Researcher: A tyrosine stands out at this site on an archaeal zinc-binding protein, with side chains from both helices of a 65-residue minibinder gathered around it.

The target sequence is MEYTKMTDEELSVLLLTCSGISHTGQLTTMTGNLLRCRNPLMVTRHLKLTSLERALEKELDTDEYLVAVDGCEECCAKKRMDLLGKIPDSYVVATREGIEKRGLEEPRYDEIECLCQAVARAVMREYDGASVRR

The starting binder is SIKEAIKRRLIRLMMILDELEDKLDEAEVDEEDKEEVEEIKKEIEEVMEEIKKYYRELEEEDEEN

In silico complex, binder last:
């Protein structure tokens, strides 16, 4: 088992978001956008499921830490990864984090921040569990 | 309030970034427009820097209040 130093600068995250047109779908897209800007050394790539006509399988053939983010329990990103035989290293669902799906409304900033924090917690939990804690 | 104005600007910038990413995807299908692709990438980098700037301003407002 490889033991690695656990800093944001050393972990490369590929974020796959469902990115649908619904409120929570848009929320996953904006979360990816904010994390790429806020933590660019950690979140180095962001892929939207809605942009997938090209070669998702090839994009997921990578050593990057895979985080899948769905807006709701329809689990579109998770289902697509399952069809490709890929298991994300972390998986986050916005509605499981207390965010209400609101039809086609525009996301609010506080919802984006909430989801950003949920993604960060999921990455940090796996990071700590793999190297520092049991 | 100042914090609400910053939050609204961040939402707008993230929408602009998403539009630029879509524009980049379209431009990359047409490899004859390599100069356009580089221009769009530059615009994306500029918007990302603006988002980072406003996020830092929002954090500073939270610390002061």

How do the two meet?

Modeller: The structures are models, so every effect on binding is a prediction, not a measurement. That tyrosine, target Y109, meets binder K7, L10, I11 and L58. The binder's first helix runs over target M30, N33 and L34, then presents acidic side chains to target R36 and K48. Its second helix covers target C37 and R38.

Researcher: What does M14Y + D25Q do to the binder?

Modeller: It is computed to be strongly unfavorable, with no reliable docked structure. M14 nestles among target M30, N33, L34 and I112, while D25 only grazes target S51. A rigid, polar-tipped ring may not fit where flexible methionine does, though neither mutation appears alone.

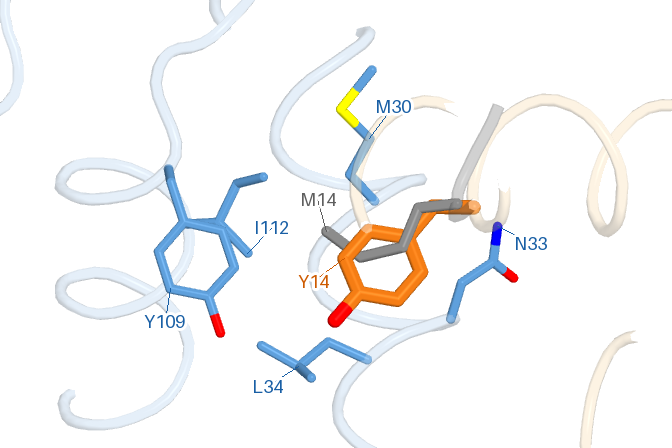
M14Y near target M30, N33, L34 and I112, with the old side chain gray, the new one orange and target residues blue. Throughout, dashed lines are the polar contacts of just the one model drawn; the discussion ignores those that don't recur across predictions.

Researcher: And I11M + E21K + I51V?

Modeller: That mutant is also computed to be very unfavorable, and its placement is uncertain. I11 lies against target M30, E106 and Y109, and I51 against target C37. E21 forms a salt bridge with target R36, so lysine there could turn attraction into repulsion.

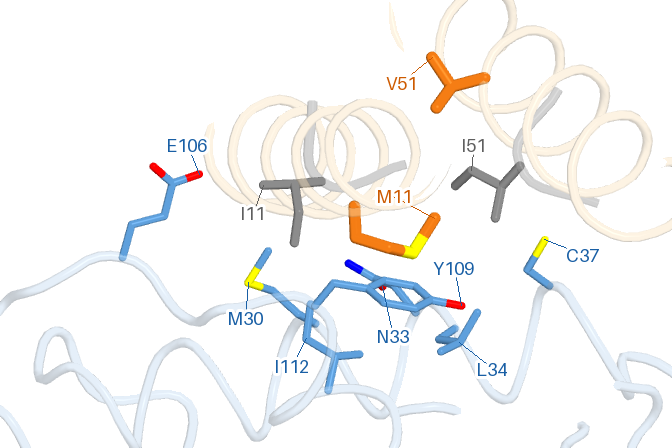
I11M and I51V with target M30, C37, E106 and Y109.

Researcher: What about L10H + L17R + I51Y?

Modeller: The combination is computed to be highly unfavorable, again without a trustworthy arrangement. The original side chains rest on target Y109, N33 and C37, respectively. All the replacements are larger and more polar, which may disrupt close packing.

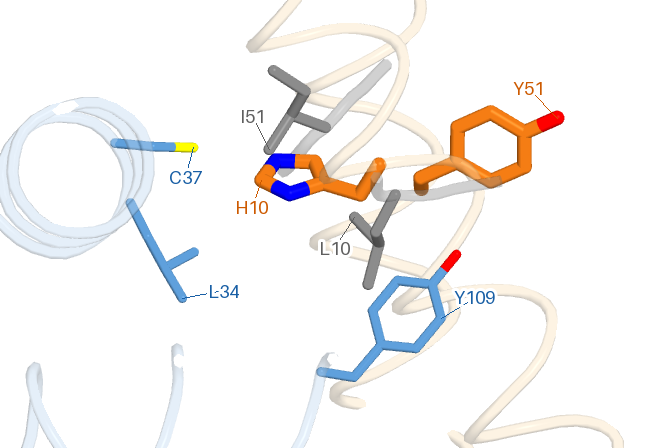
L10H and I51Y with target L34, C37 and Y109.

Researcher: How does K7R + L17E + V29I fare?

Modeller: It is computed to be unfavorable by a wide margin, and no dependable complex emerges. Arginine keeps the charge that K7 offers target D110, and V29 hardly reaches the target. I suspect the acid replacing L17 against target N33, but that is an inference.

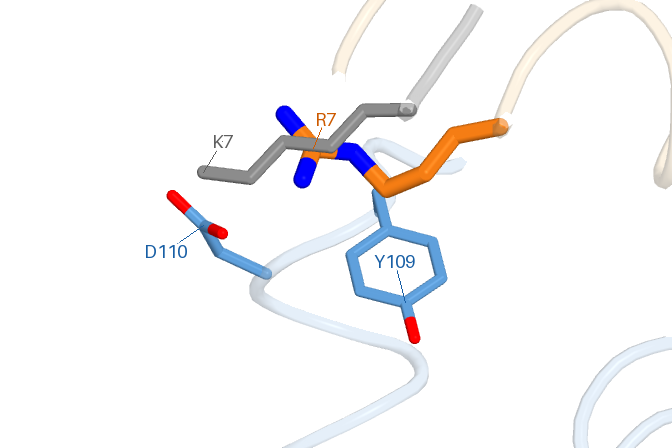
K7R, laid onto the parent's pose, with target Y109 and D110.

Researcher: What happens with M15F + D18P + D25S?

Modeller: This is computed to be unfavorable. F15 extends beyond target M30 to Q26 and E106, and S25 still just brushes target S51. P18 touches target T29 but gives up the salt bridge to target K48, which binder E21 picks up. Binder I11 loses target M30, and M14 stops packing against target N33. Proline may distort the helix, since it lacks a backbone NH.

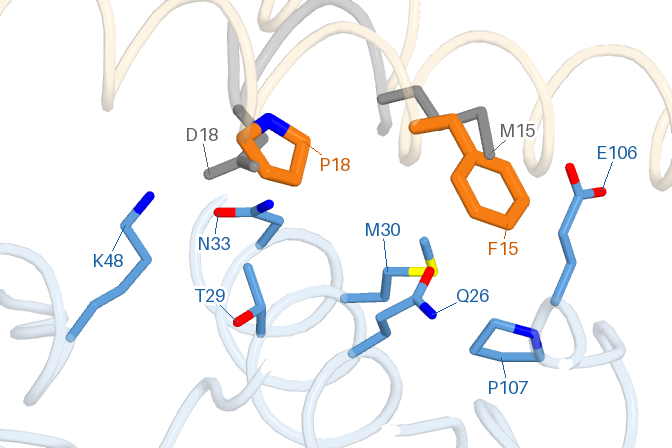
M15F and D18P with target Q26, T29, M30, K48 and E106.

Researcher: And I11V + D18S + I51W?

Modeller: That is computed to be severely unfavorable, with no credible binding mode. Valine offers less surface toward target M30 and Y109, serine removes a charge facing target K48, and tryptophan adds bulk by target C37. Any of these could contribute.

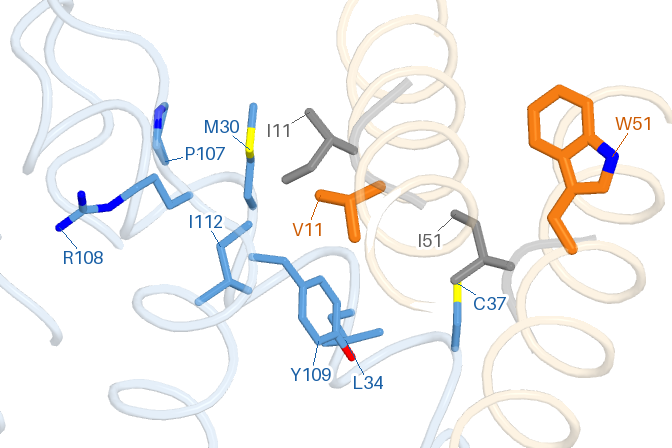
I11V and I51W, laid onto the parent's pose, with target M30, C37 and Y109.

Researcher: What is predicted for I11E + L17F + D18K?

Modeller: It is computed to be very unfavorable, and the binder finds no settled position. F17 needs more room by target N33, while E11 would face acidic target E106 and K18 would face basic target K48. Repulsion between like charges is a plausible cause.

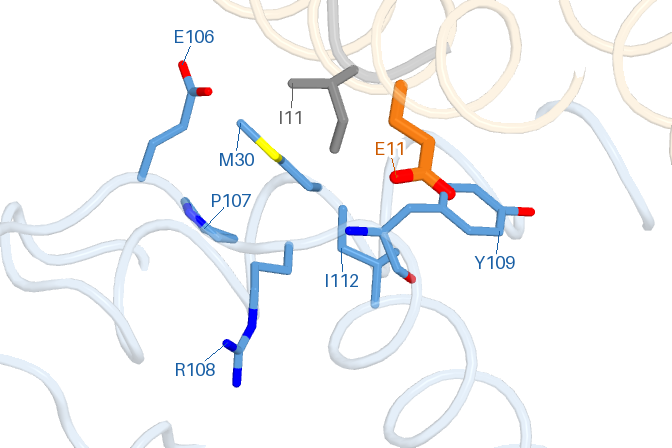
I11E, laid onto the parent's pose, with target M30, E106 and Y109.

Researcher: How about K7S + D22Y?

Modeller: The pair is computed to be unfavorable. S7 still touches target Y109 but loses the salt bridge to target D110. Y22 abandons the one to target K48 and finds no lasting partner. That suggests charge pairing at the interface edges matters.

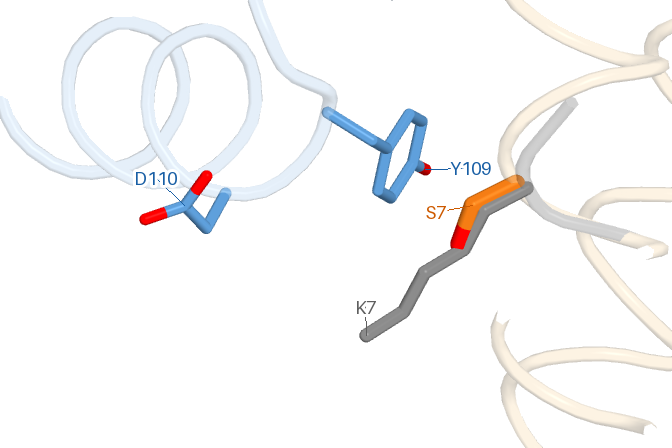
K7S with target Y109 and D110.

Researcher: What comes of M14L + K34P + Y55W?

Modeller: This is computed to be favorable, and it becomes the parent sequence. L14 keeps target M30, N33 and L34, though the I112 contact and the backbone hydrogen bond to N33 go. W55 lies against target R38 without tyrosine's hydrogen bond, and position 34 stays clear of the target. The contacts alone don't explain the gain. Leucine may fit more snugly, or the broader ring may suit arginine's flat end.

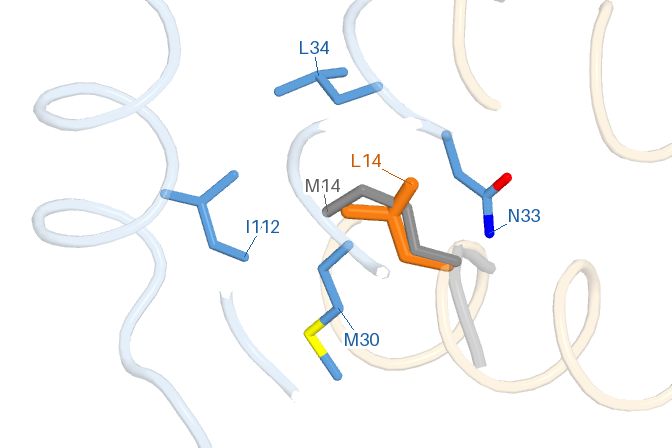
M14L with target M30, N33, L34 and I112.

Researcher: On that background, what does L10I + M15H do?

Modeller: It is computed to be favorable, so both mutations join the parent sequence. I10 meets target Y109 as leucine does. H15 retains target M30 and adds packing and a hydrogen bond with target E106, while binder K52 loses its packing on target C37. Histidine plausibly suits this boundary between greasy and acidic surface, although I10 may share the credit.

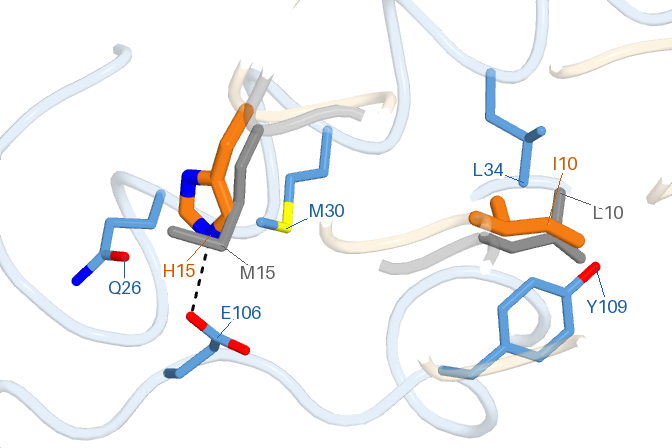
M15H and L10I with target M30, E106 and Y109.

Researcher: And L17A + D18N + W55M?

Modeller: That mutant is computed to be unfavorable. A17 scarcely reaches target N33, and N18 trades the salt bridge with target K48 for hydrogen bonds. M55 touches target L34 and R38, but binder L14 loses L34. New contacts elsewhere apparently don't make up for the smaller side chains and missing charge.

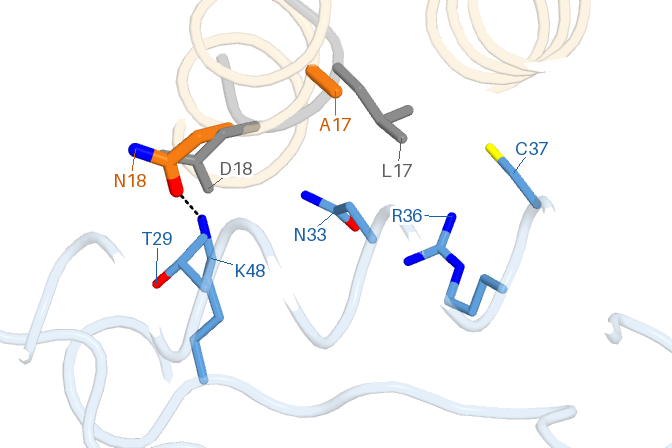
D18N and L17A with target T29, N33 and K48.

Researcher: What about E21S + D22V + L58F?

Modeller: It is computed to be strongly unfavorable. S21 hydrogen-bonds to target K48 instead of pairing with target R36, V22 loses K48, and F58 barely meets target Y109. Binder K7 also parts from target D110. The loss of salt bridges at both ends probably weighs heavily.

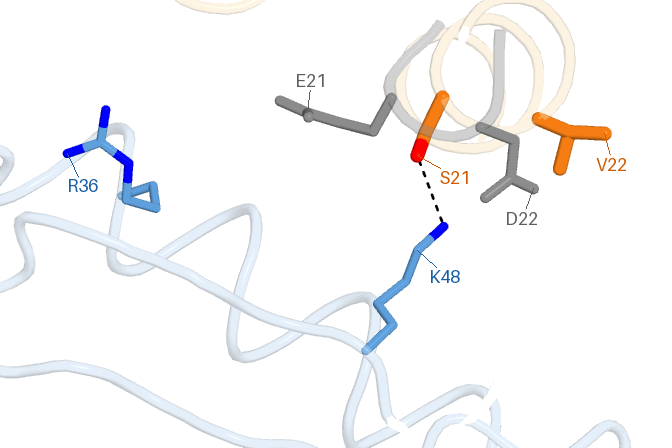
E21S and D22V with target R36 and K48.

Researcher: How does I11L + L14Q + K52V compare?

Modeller: This is computed to be much more unfavorable than the parent sequence. In the parent, I11 touches target E106, R108, Y109 and I112, whereas L11 keeps only Y109. Q14 hydrogen-bonds to target N33 and the M30 backbone but loses target L34. V52 settles against target C37. The center seems to need well-fitted hydrocarbon more than hydrogen bonds.

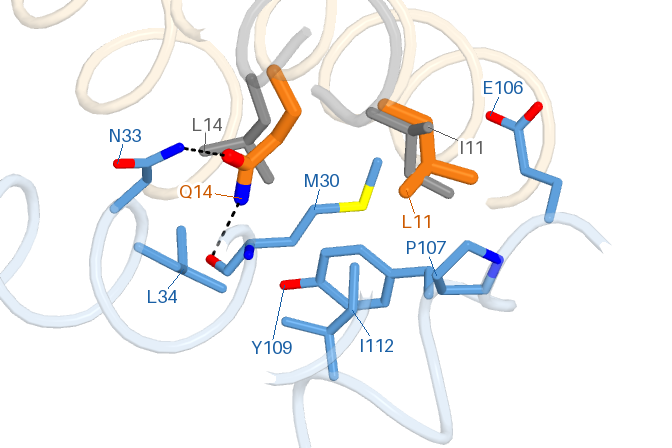
I11L and L14Q with target M30, N33, L34 and Y109.

Researcher: And K3I + I6L + D62E?

Modeller: These are computed to be favorable together and are carried into the parent sequence. None of these positions holds a persistent target contact before or after, though binder I11 now packs against target M30. The effect may be indirect: leucine and glutamate generally favor helices more than isoleucine and aspartate do.

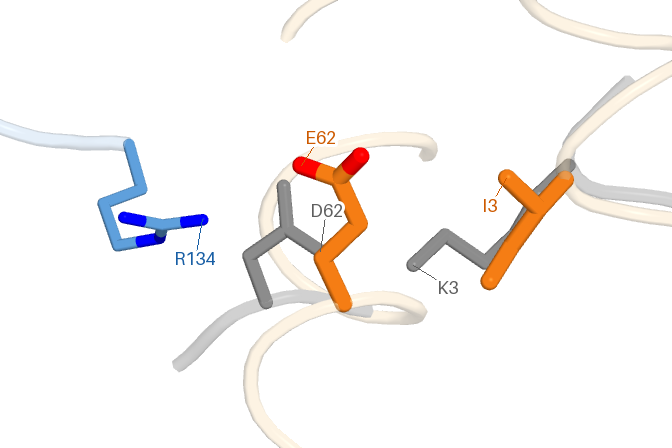
D62E and K3I with target R134.

Researcher: What does H15R + V29Y + E49D give?

Modeller: It is computed to be about neutral, so the parent sequence stays. R15 keeps target M30 and turns the hydrogen bond with target E106 into a salt bridge. Y29 reaches target R54, and position 49 remains out of contact. These additions bring no clear predicted gain.

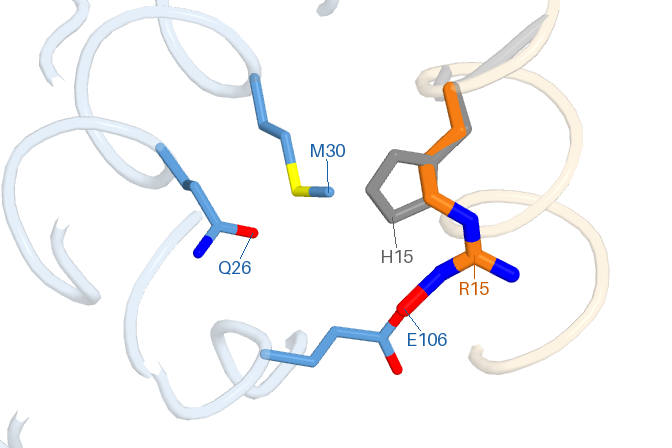
H15R with target Q26, M30 and E106.

Researcher: How about L17Q + D18Y + K52R?

Modeller: The mutant is computed to be unfavorable. Q17 stays on target N33, and R52 meets target C37. Y18 spreads across target Q26, T29 and M30 but forfeits the salt bridge to K48. Binder E21 switches from target R36 to K48, K7 loses target D110, and I11 loses M30. The ring's extra packing seems a poor exchange.

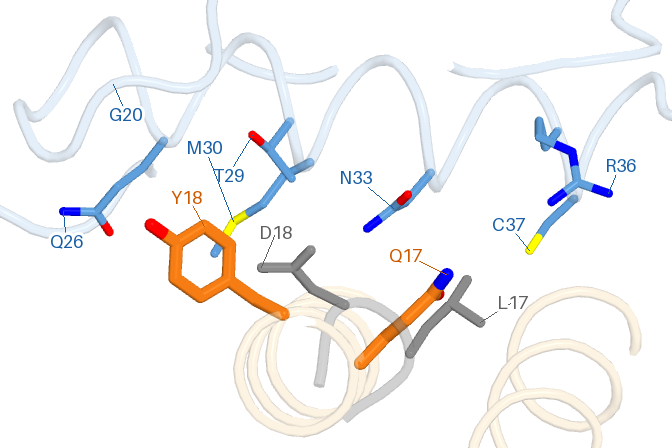
D18Y and L17Q with target Q26, T29, M30 and N33.

Researcher: And I11V + D18E + M48E?

Modeller: That is computed to be unfavorable. V11 keeps target Y109 but loses M30 and E106. E18 still touches target T29 yet misses K48 despite its charge, so length may matter too. Binder E48 stays on target C37 and forms a salt bridge with R36, and E21 gains target N33 and K48, evidently without offsetting the losses.

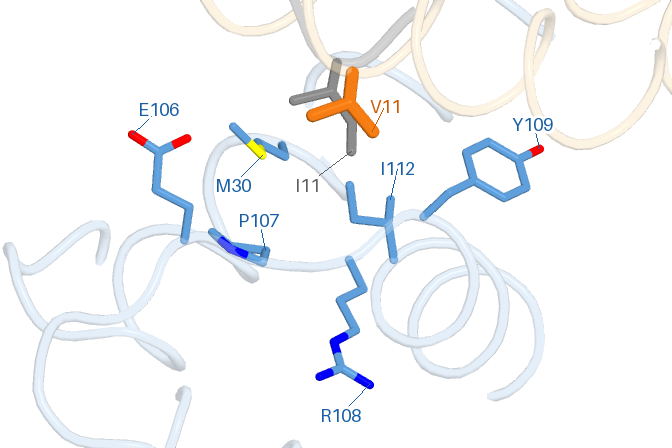
I11V with target M30, E106 and Y109.

Researcher: What happens with H15R + K52V?

Modeller: It is computed to be essentially neutral, and the parent sequence is retained. R15 keeps target M30, forms a salt bridge with E106 and hydrogen-bonds to Q26. V52 packs against target C37, which lysine only skims. Both look tolerated, which suggests that I11L or L14Q causes the large drop in the earlier mutant containing K52V.

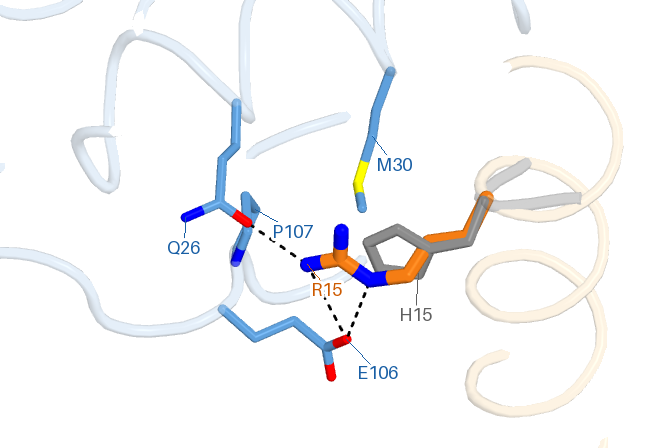
H15R with target Q26, M30 and E106.

Researcher: Which design comes out best overall?

Modeller: The one carrying K3I + I6L + L10I + M14L + M15H + K34P + Y55W + D62E. It is computed to be far more favorable than the start, with a confidently modelled interface.

Its sequence is SIIEALKRRIIRLLHILDELEDKLDEAEVDEEDPEEVEEIKKEIEEVMEEIKKYWRELEEEEEEN

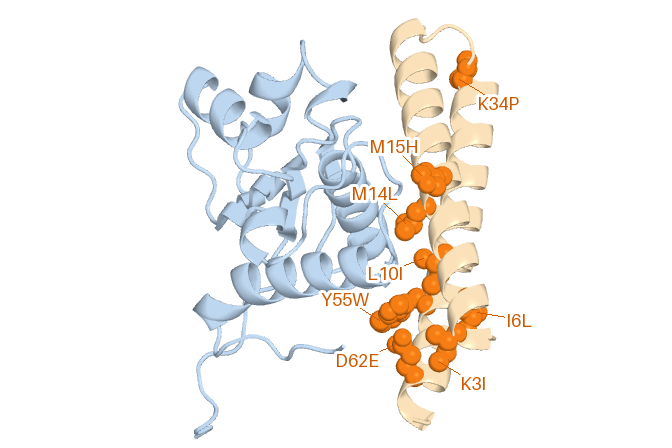
The final complex, with the target pale blue, the binder pale orange and side chains that differ from the start as orange spheres.

Researcher: So what does this target want from a binder?

Modeller: The predictions favor a closely fitted aliphatic center: binder I10, I11 and L58 around target Y109, L14 against M30, N33 and L34, and L17 on N33. On the second helix, binder M48 and I51 cover target C37, and aromatic W55 lies on target R38. Position 15 suits histidine or arginine, which can both touch target M30 and bond to E106. At the edges, the predictions favor binder K7 opposite target D110, E21 opposite R36, and D18 and D22 opposite K48.

They disfavor mutants that remove or reverse those charges, put proline at 18, bring polar side chains to 14 or 17, or put large rings at 51. Every mutant replacing I11 also falls behind, even with a similar side chain. Because the mutations come in groups, each single-position preference remains an inference.